Student: The target is the insect protein AAEL001025-PA, or possibly one domain of it: MLDHKKCEAASQILNKAEPLFITRSEAFKFAVGDTIALPCEVSSPGSYMLAWKRGIAILTAGSTKVTPDPRVRLVNGYTLQILDASQQDAGDYICQMATMNPREITHHVEILAYNK

The starting design is a 75-residue minibinder: SLEEEILELIAEILAEQDEKATPTARWLLPSFRSARRRARRSGSEEAAADYRFLLRQIRYILKVVLKQVRERAAQ

A model of the two together, with the target as the first chain:
């Protein structure tokens, strides 16, 4: 029987295929009042930490909500949700993965003003 | 200083060897150093203000994470 630690180490090297974003960077359009939902999925389950950022502001770090905005939350893993969208929510949102070579995807959010 | 406080919080979290918290602490250290480097290169007041804002966010995250680590250790 193979040494369990050696098998785990080899499996980590071989199955520690670089963590890759399954989610592609996309442009999203929401109306004022909508719930914004931005996905972020990666190929390898594990203890990789994902962070949501907007400009210089960190919104979430792992499962920890950093932003004081009560409308912001994580759902279904790392999907970023922002309730009751307003024009100020428009812009770029970055989902960043903490690895030896940090990687990220960027979602662009456009907010449509339907009553104008 | 806020920078020293952040480094102390990171060290404290890492010393606990908590498997849930260690990735967050490891991620925040290079983010802090990268932000410091950018602010120093720019030299503008806007960049300095952005840096201080980021440091406050990092400190907040680290305090939350450290509280979680201590709660798990007490169970």

What is the site like?

Tutor: The target's strands supply A51, A57, I58, A61 and Q96, and its loops add S47, Y48, M49, I56, T64, V66 and A98 to M100, mixing hydrophobic and polar groups. Every structure and binding outcome here is computed, not measured.

Student: Each round mutates the best design so far, the template. How would P23F+Q57L+Y60D+I61L change the interaction?

Tutor: It is predicted to weaken it. Helix 2 trades proline for an aromatic ring, while helix 3 loses an amide and gains a charge. Neither design docks reliably, so contacts cannot single out a cause.

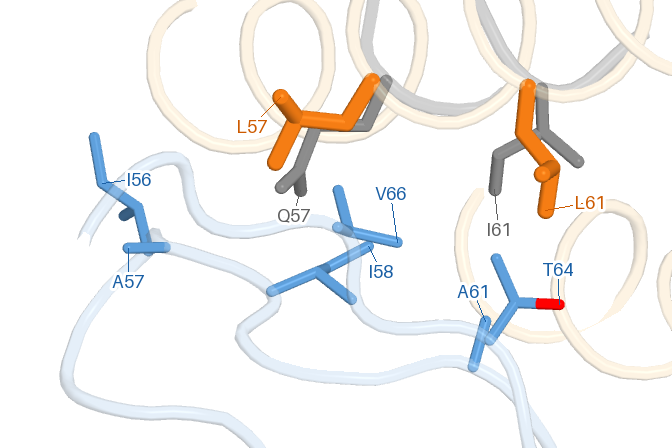
Q57L+I61L near target I58 and V66, with the old binder laid onto the new pose, old side chains gray, new ones orange and target residues blue. Dashes in these pictures mark polar contacts in a single prediction; the text counts only contacts that most of the models share.

Student: Does F53Y hold the target more firmly than the template does?

Tutor: No, about as firmly, by prediction. The helix 3 tyrosine rests against target I56 and A57, but the template has no dependable pose for comparison. The mutation is not kept.

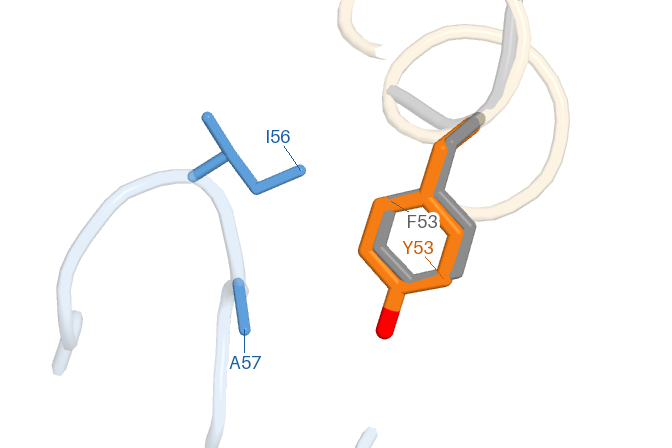
F53Y beside target I56 and A57, with the old binder laid onto the new pose.

Student: Imagine changing only D50F. How would affinity compare?

Tutor: Predicted affinity is lower. A bulky ring replaces a small acid on helix 3, but with both poses uncertain, the reason is unclear.

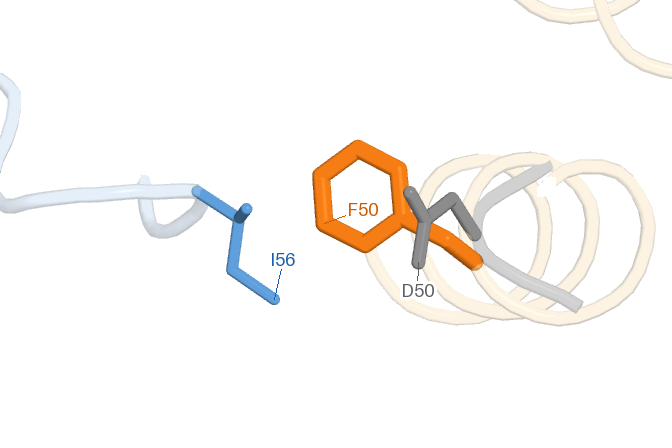
D50F beside target I56, with the old binder laid onto the new pose.

Student: True or false: Y60F makes a weaker binder.

Tutor: False; modelled binding barely shifts. Without its hydroxyl, this helix 3 ring meets target V66. The starting design, its placement still unresolved, remains the template.

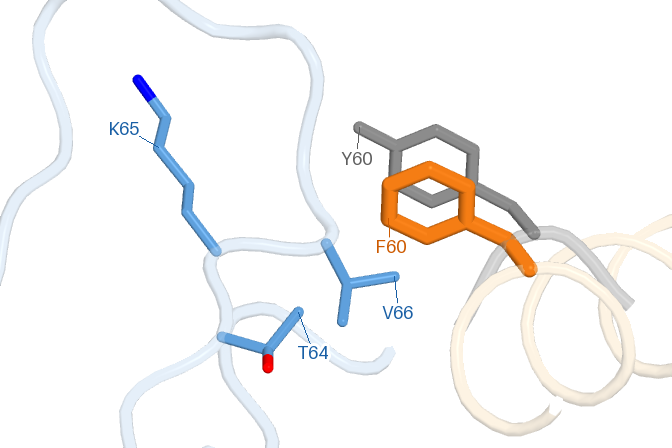
Y60F with target T64, K65 and V66.

Student: Is Y60H expected to keep, gain or lose binding?

Tutor: It is expected to keep it. The smaller, more polar histidine also touches target V66, suggesting that the position accepts different rings. The template stays.

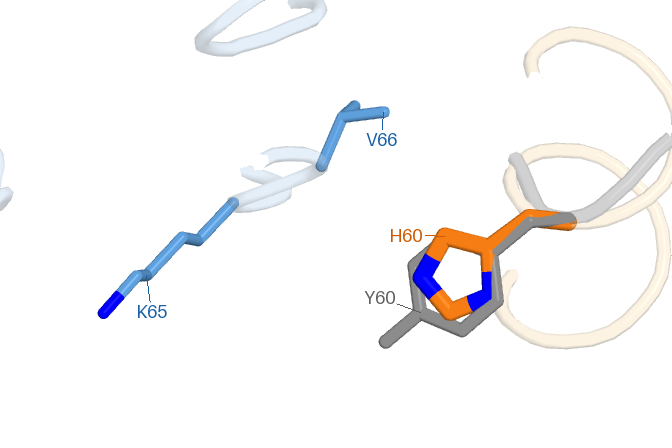
Y60H with target K65 and V66.

Student: What would I61M do to the interaction?

Tutor: It would weaken it, according to the prediction. Flexible methionine replaces branched isoleucine on helix 3. Shape may matter here, though neither design has a trustworthy pose to show how.

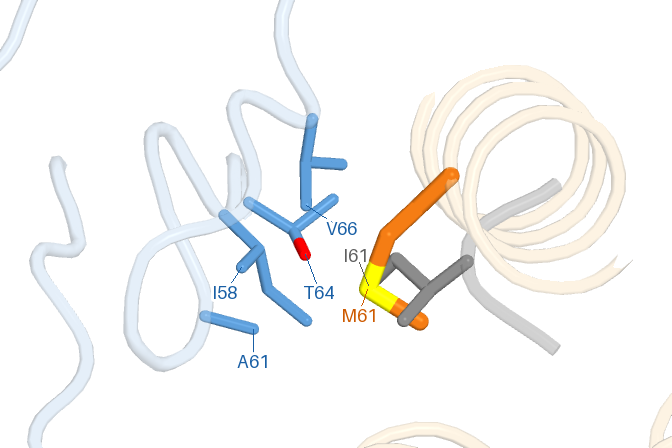
I61M with target I58, A61, T64 and V66.

Student: Does D50N+Q57M+I61D+V64A give a firmer hold?

Tutor: No, the computed hold is less firm. Helix 3 loses hydrophobic surface at positions 61 and 64, which could contribute, but the mutations come together and neither pose is settled.

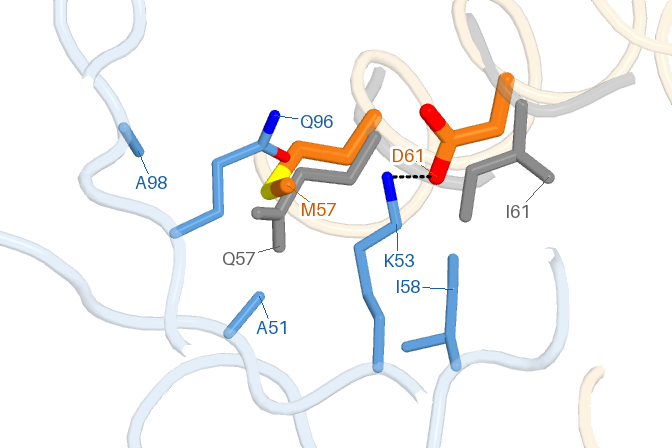
Q57M+I61D near target K53, I58 and Q96, with the old binder laid onto the new pose.

Student: Suppose the only difference is R26G. How does affinity compare?

Tutor: Predicted affinity is higher, and this becomes the template. The binder now has a definite placement, although the glycine, on helix 2, makes no lasting target contact. Perhaps arginine's bulk or positive charge hinders docking.

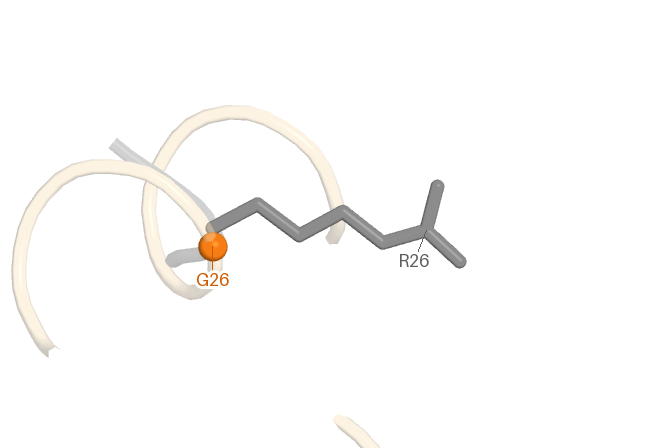
R26G, with no target residue close enough to draw.

Student: True or false: K20L+T24A+G26D+S34G weakens binding.

Tutor: False, modelled binding strengthens, and all four helix 2 mutations carry forward. Unlike glycine, D26 reaches target T99 and M100. T24A gives up contact with target M49, which binder P23 now touches, and binder W27 gains target A61. Positions 20 and 34 have no steady contact before or after. The helix may sit more favorably, but no single mutation can take the credit.

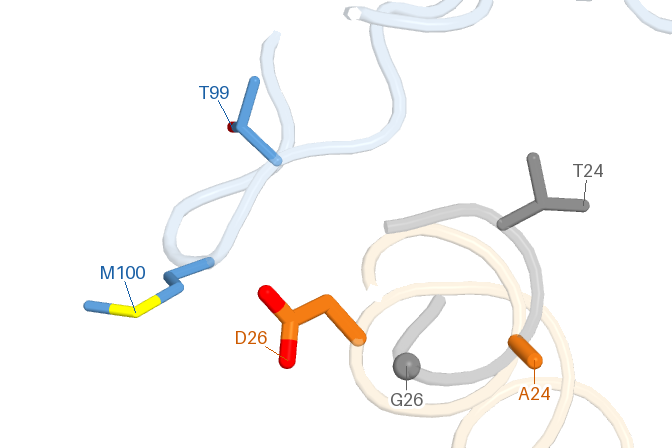
G26D+T24A near target T99 and M100, with the old binder laid onto the new pose.

Student: Should L29H keep, gain or lose binding?

Tutor: It is predicted to lose a great deal. Neither side chain at this helix 2 position steadily touches the target, yet binder P23 loses target M49, and binder W27 moves from target A61 to I58. Polar histidine may disturb the binder's own packing, so the effect could be indirect. Leucine stays.

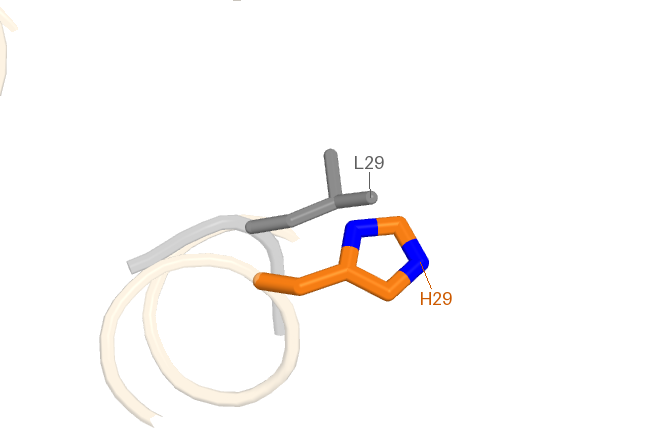
L29H, with no target residue near enough to show.

Student: How would P23N change the interaction?

Tutor: It would strengthen it greatly in the prediction, and this becomes the template. Proline lies against target M49, whereas asparagine hydrogen-bonds to the backbone of target S47. Binder L20 now meets target S47 and Y48, so the amide plausibly anchors this end of helix 2 to that loop. Binder W27 also moves from target A61 to I58, but it does so with L29H too, so that shift alone cannot explain the gain.

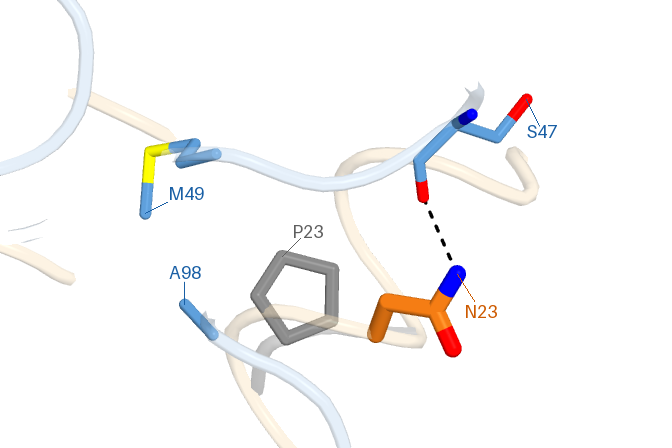
P23N with target S47, M49 and A98.

Student: Does Q17G+L20K+Y60F+R72K bind more firmly than this template?

Tutor: No, less firmly, as modelled, so it is dropped. Lysine at 20 keeps target S47 but loses Y48, and binder W27 loses target I58 and T99. The ring at 60 retains target T64 and V66, while loop position 17 and helix 3 position 72 stay off the interface. Losing leucine's hydrophobic contact with the tyrosine is a plausible cause, though it is not isolated.

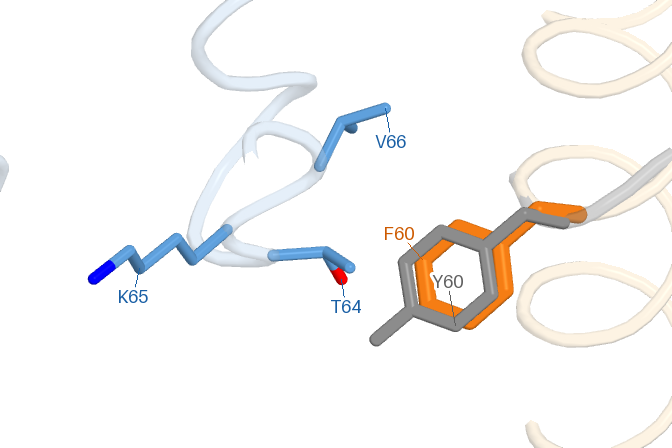
Y60F beside target T64, K65 and V66.

Student: Imagine the template with I13T+D26Q+A39V+Y60F. Where does its affinity fall?

Tutor: Predicted affinity is comparable, and the template stays. Glutamine at 26 touches target M100 as aspartate does, suggesting that the negative charge is dispensable. Position 60 keeps its partners, and positions 13 and 39, on helices 1 and 2, have no steady ones either way. Binder V65 gains target M49 without an evident net benefit.

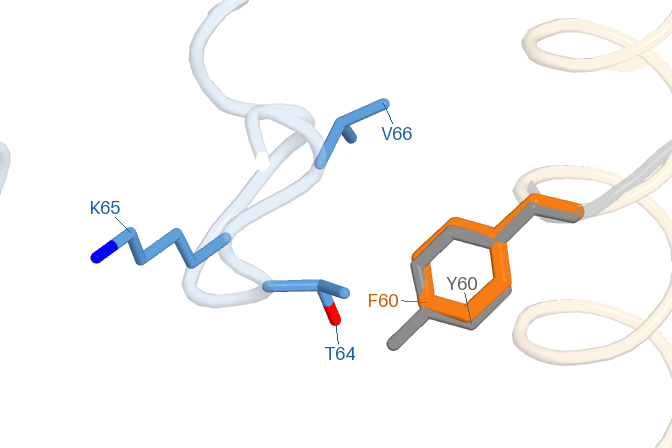
Y60F near target T64, K65 and V66.

Student: True or false: L20K+A24L+D26P+L28Y makes a weaker binder.

Tutor: True, far weaker by prediction, so it is not kept. Leucine at 24 presses on target M49, which alanine only grazes, but position 20 loses target S47 and Y48. Proline at 26 merely brushes target T99 and M100, and position 28 loses its faint touch on target I58. Binder E19 also loses its hydrogen bond to target S47, and binder W27 loses target A61. Proline, lacking a backbone NH, may distort helix 2, though the other mutations could share the blame.

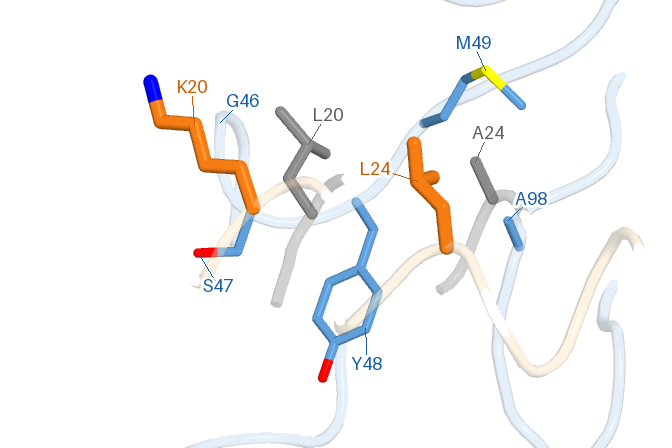
L20K+A24L with target S47, Y48, M49 and A98.

Student: On this template, would Y60F alone keep, gain or lose binding?

Tutor: It is expected to keep it. Both rings lie against target T64 and V66, so the hydroxyl seems to add little. The template retains tyrosine.

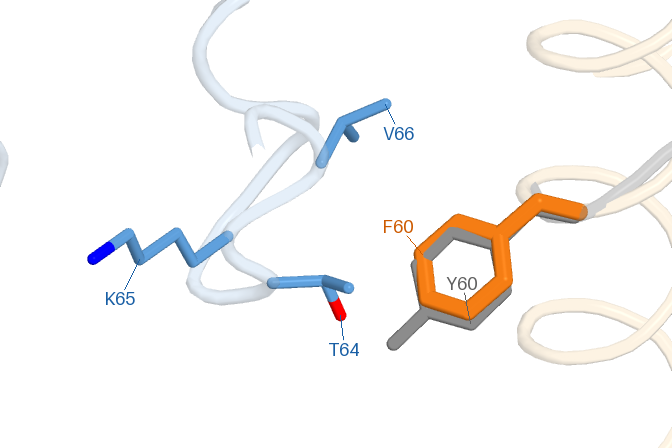
Y60F alongside target T64, K65 and V66.

Student: How would L20V+D50S+F53T+Q57N affect the interaction?

Tutor: It would sharply weaken the modelled interaction, leaving no reliable pose, and is discarded. In the template, L20 meets target S47 and Y48, D50 touches target I56, and F53 covers target I56 and A57. Binder Q57 hydrogen-bonds to the backbone of target I56 and I58. Every replacement is smaller, so they may fall short of these partners. Even asparagine, which keeps the amide, has less reach.

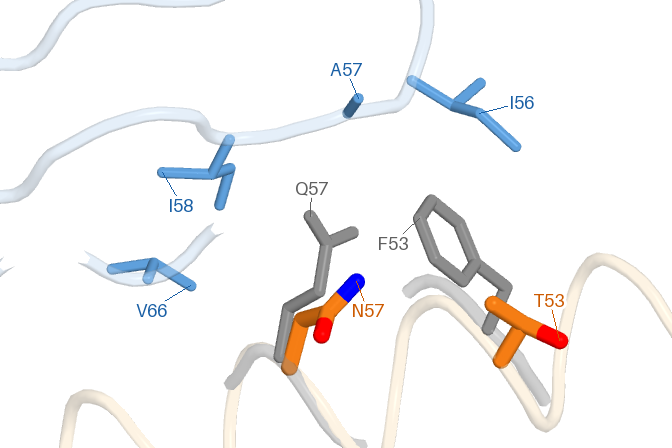
Q57N+F53T near target I56, A57, I58 and V66, with the variant laid onto the template's pose.

Student: Does I61A leave the target more firmly bound?

Tutor: No, far less firmly in the prediction, so isoleucine stays. Binder I61 nestles among target I58, A61 and V66, whereas the alanine variant has no dependable placement. A lone methyl probably leaves that hydrophobic patch unfilled.

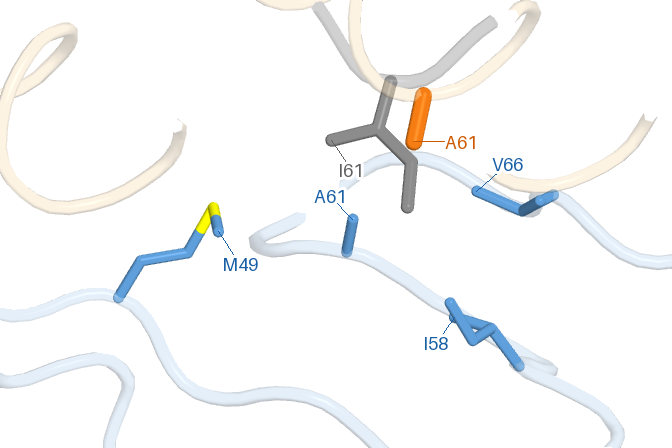
I61A with target M49, I58, A61 and V66.

Student: Picture a version differing by E19R+L20V+F53M+Q57Y. How would its affinity compare?

Tutor: Computed affinity is much lower, the pose becomes uncertain, and the template stands. E19R reverses the charge of a hydrogen-bond partner of target S47, L20V shortens the side chain meeting target Y48, and F53M removes the ring over target I56 and A57. Tyrosine at 57 probably cannot reproduce glutamine's bonds to the target backbone. Any of these could contribute.

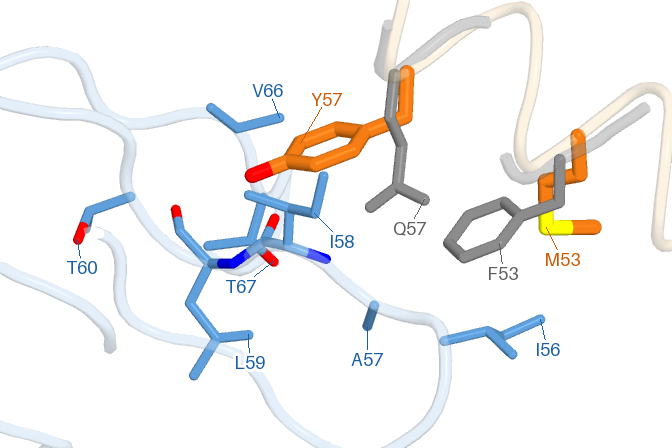
Q57Y+F53M near target I56, A57, I58 and V66, with the variant laid onto the template's pose.

Student: Which design is best overall?

Tutor: The one carrying K20L+P23N+T24A+R26D+S34G, predicted to bind far better than the start, with a confidently modelled interface: SLEEEILELIAEILAEQDELATNAADWLLPSFRGARRRARRSGSEEAAADYRFLLRQIRYILKVVLKQVRERAAQ

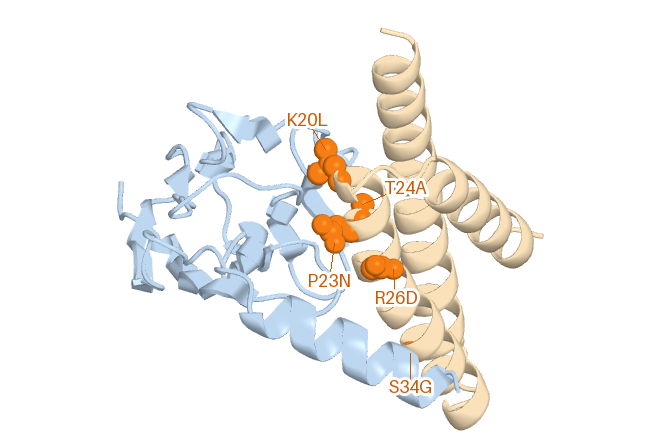
The final complex, with the target pale blue, the binder pale orange and side chains that differ from the start as orange spheres.

Student: What does this target want from a binder?

Tutor: The predictions favor two helices that combine hydrophobic packing with hydrogen bonds to the target's backbone. On helix 2, they favor asparagine at 23 bonding to target S47, supported by glutamate at 19 and by leucine at 20 against target Y48. Aspartate or glutamine fits at 26, beside target M100. Binder W27 spreads across target M49, A51, I58, A98 and T99 and hydrogen-bonds to Q96, though no mutation tests it.

On helix 3, they favor isoleucine at 61 against target I58, A61 and V66. Binder Q57 supplies backbone hydrogen bonds while D50 and F53 cover target I56, although the evidence for these comes largely from combined mutations. Binder V64 meets target T64, and position 60 takes tyrosine or phenylalanine about equally well.

The predictions disfavor proline at 23, arginine at 26, histidine at 29, phenylalanine at 50, and alanine or methionine at 61. They also argue against shortening several contacting side chains together and, less certainly, against lysine at 20.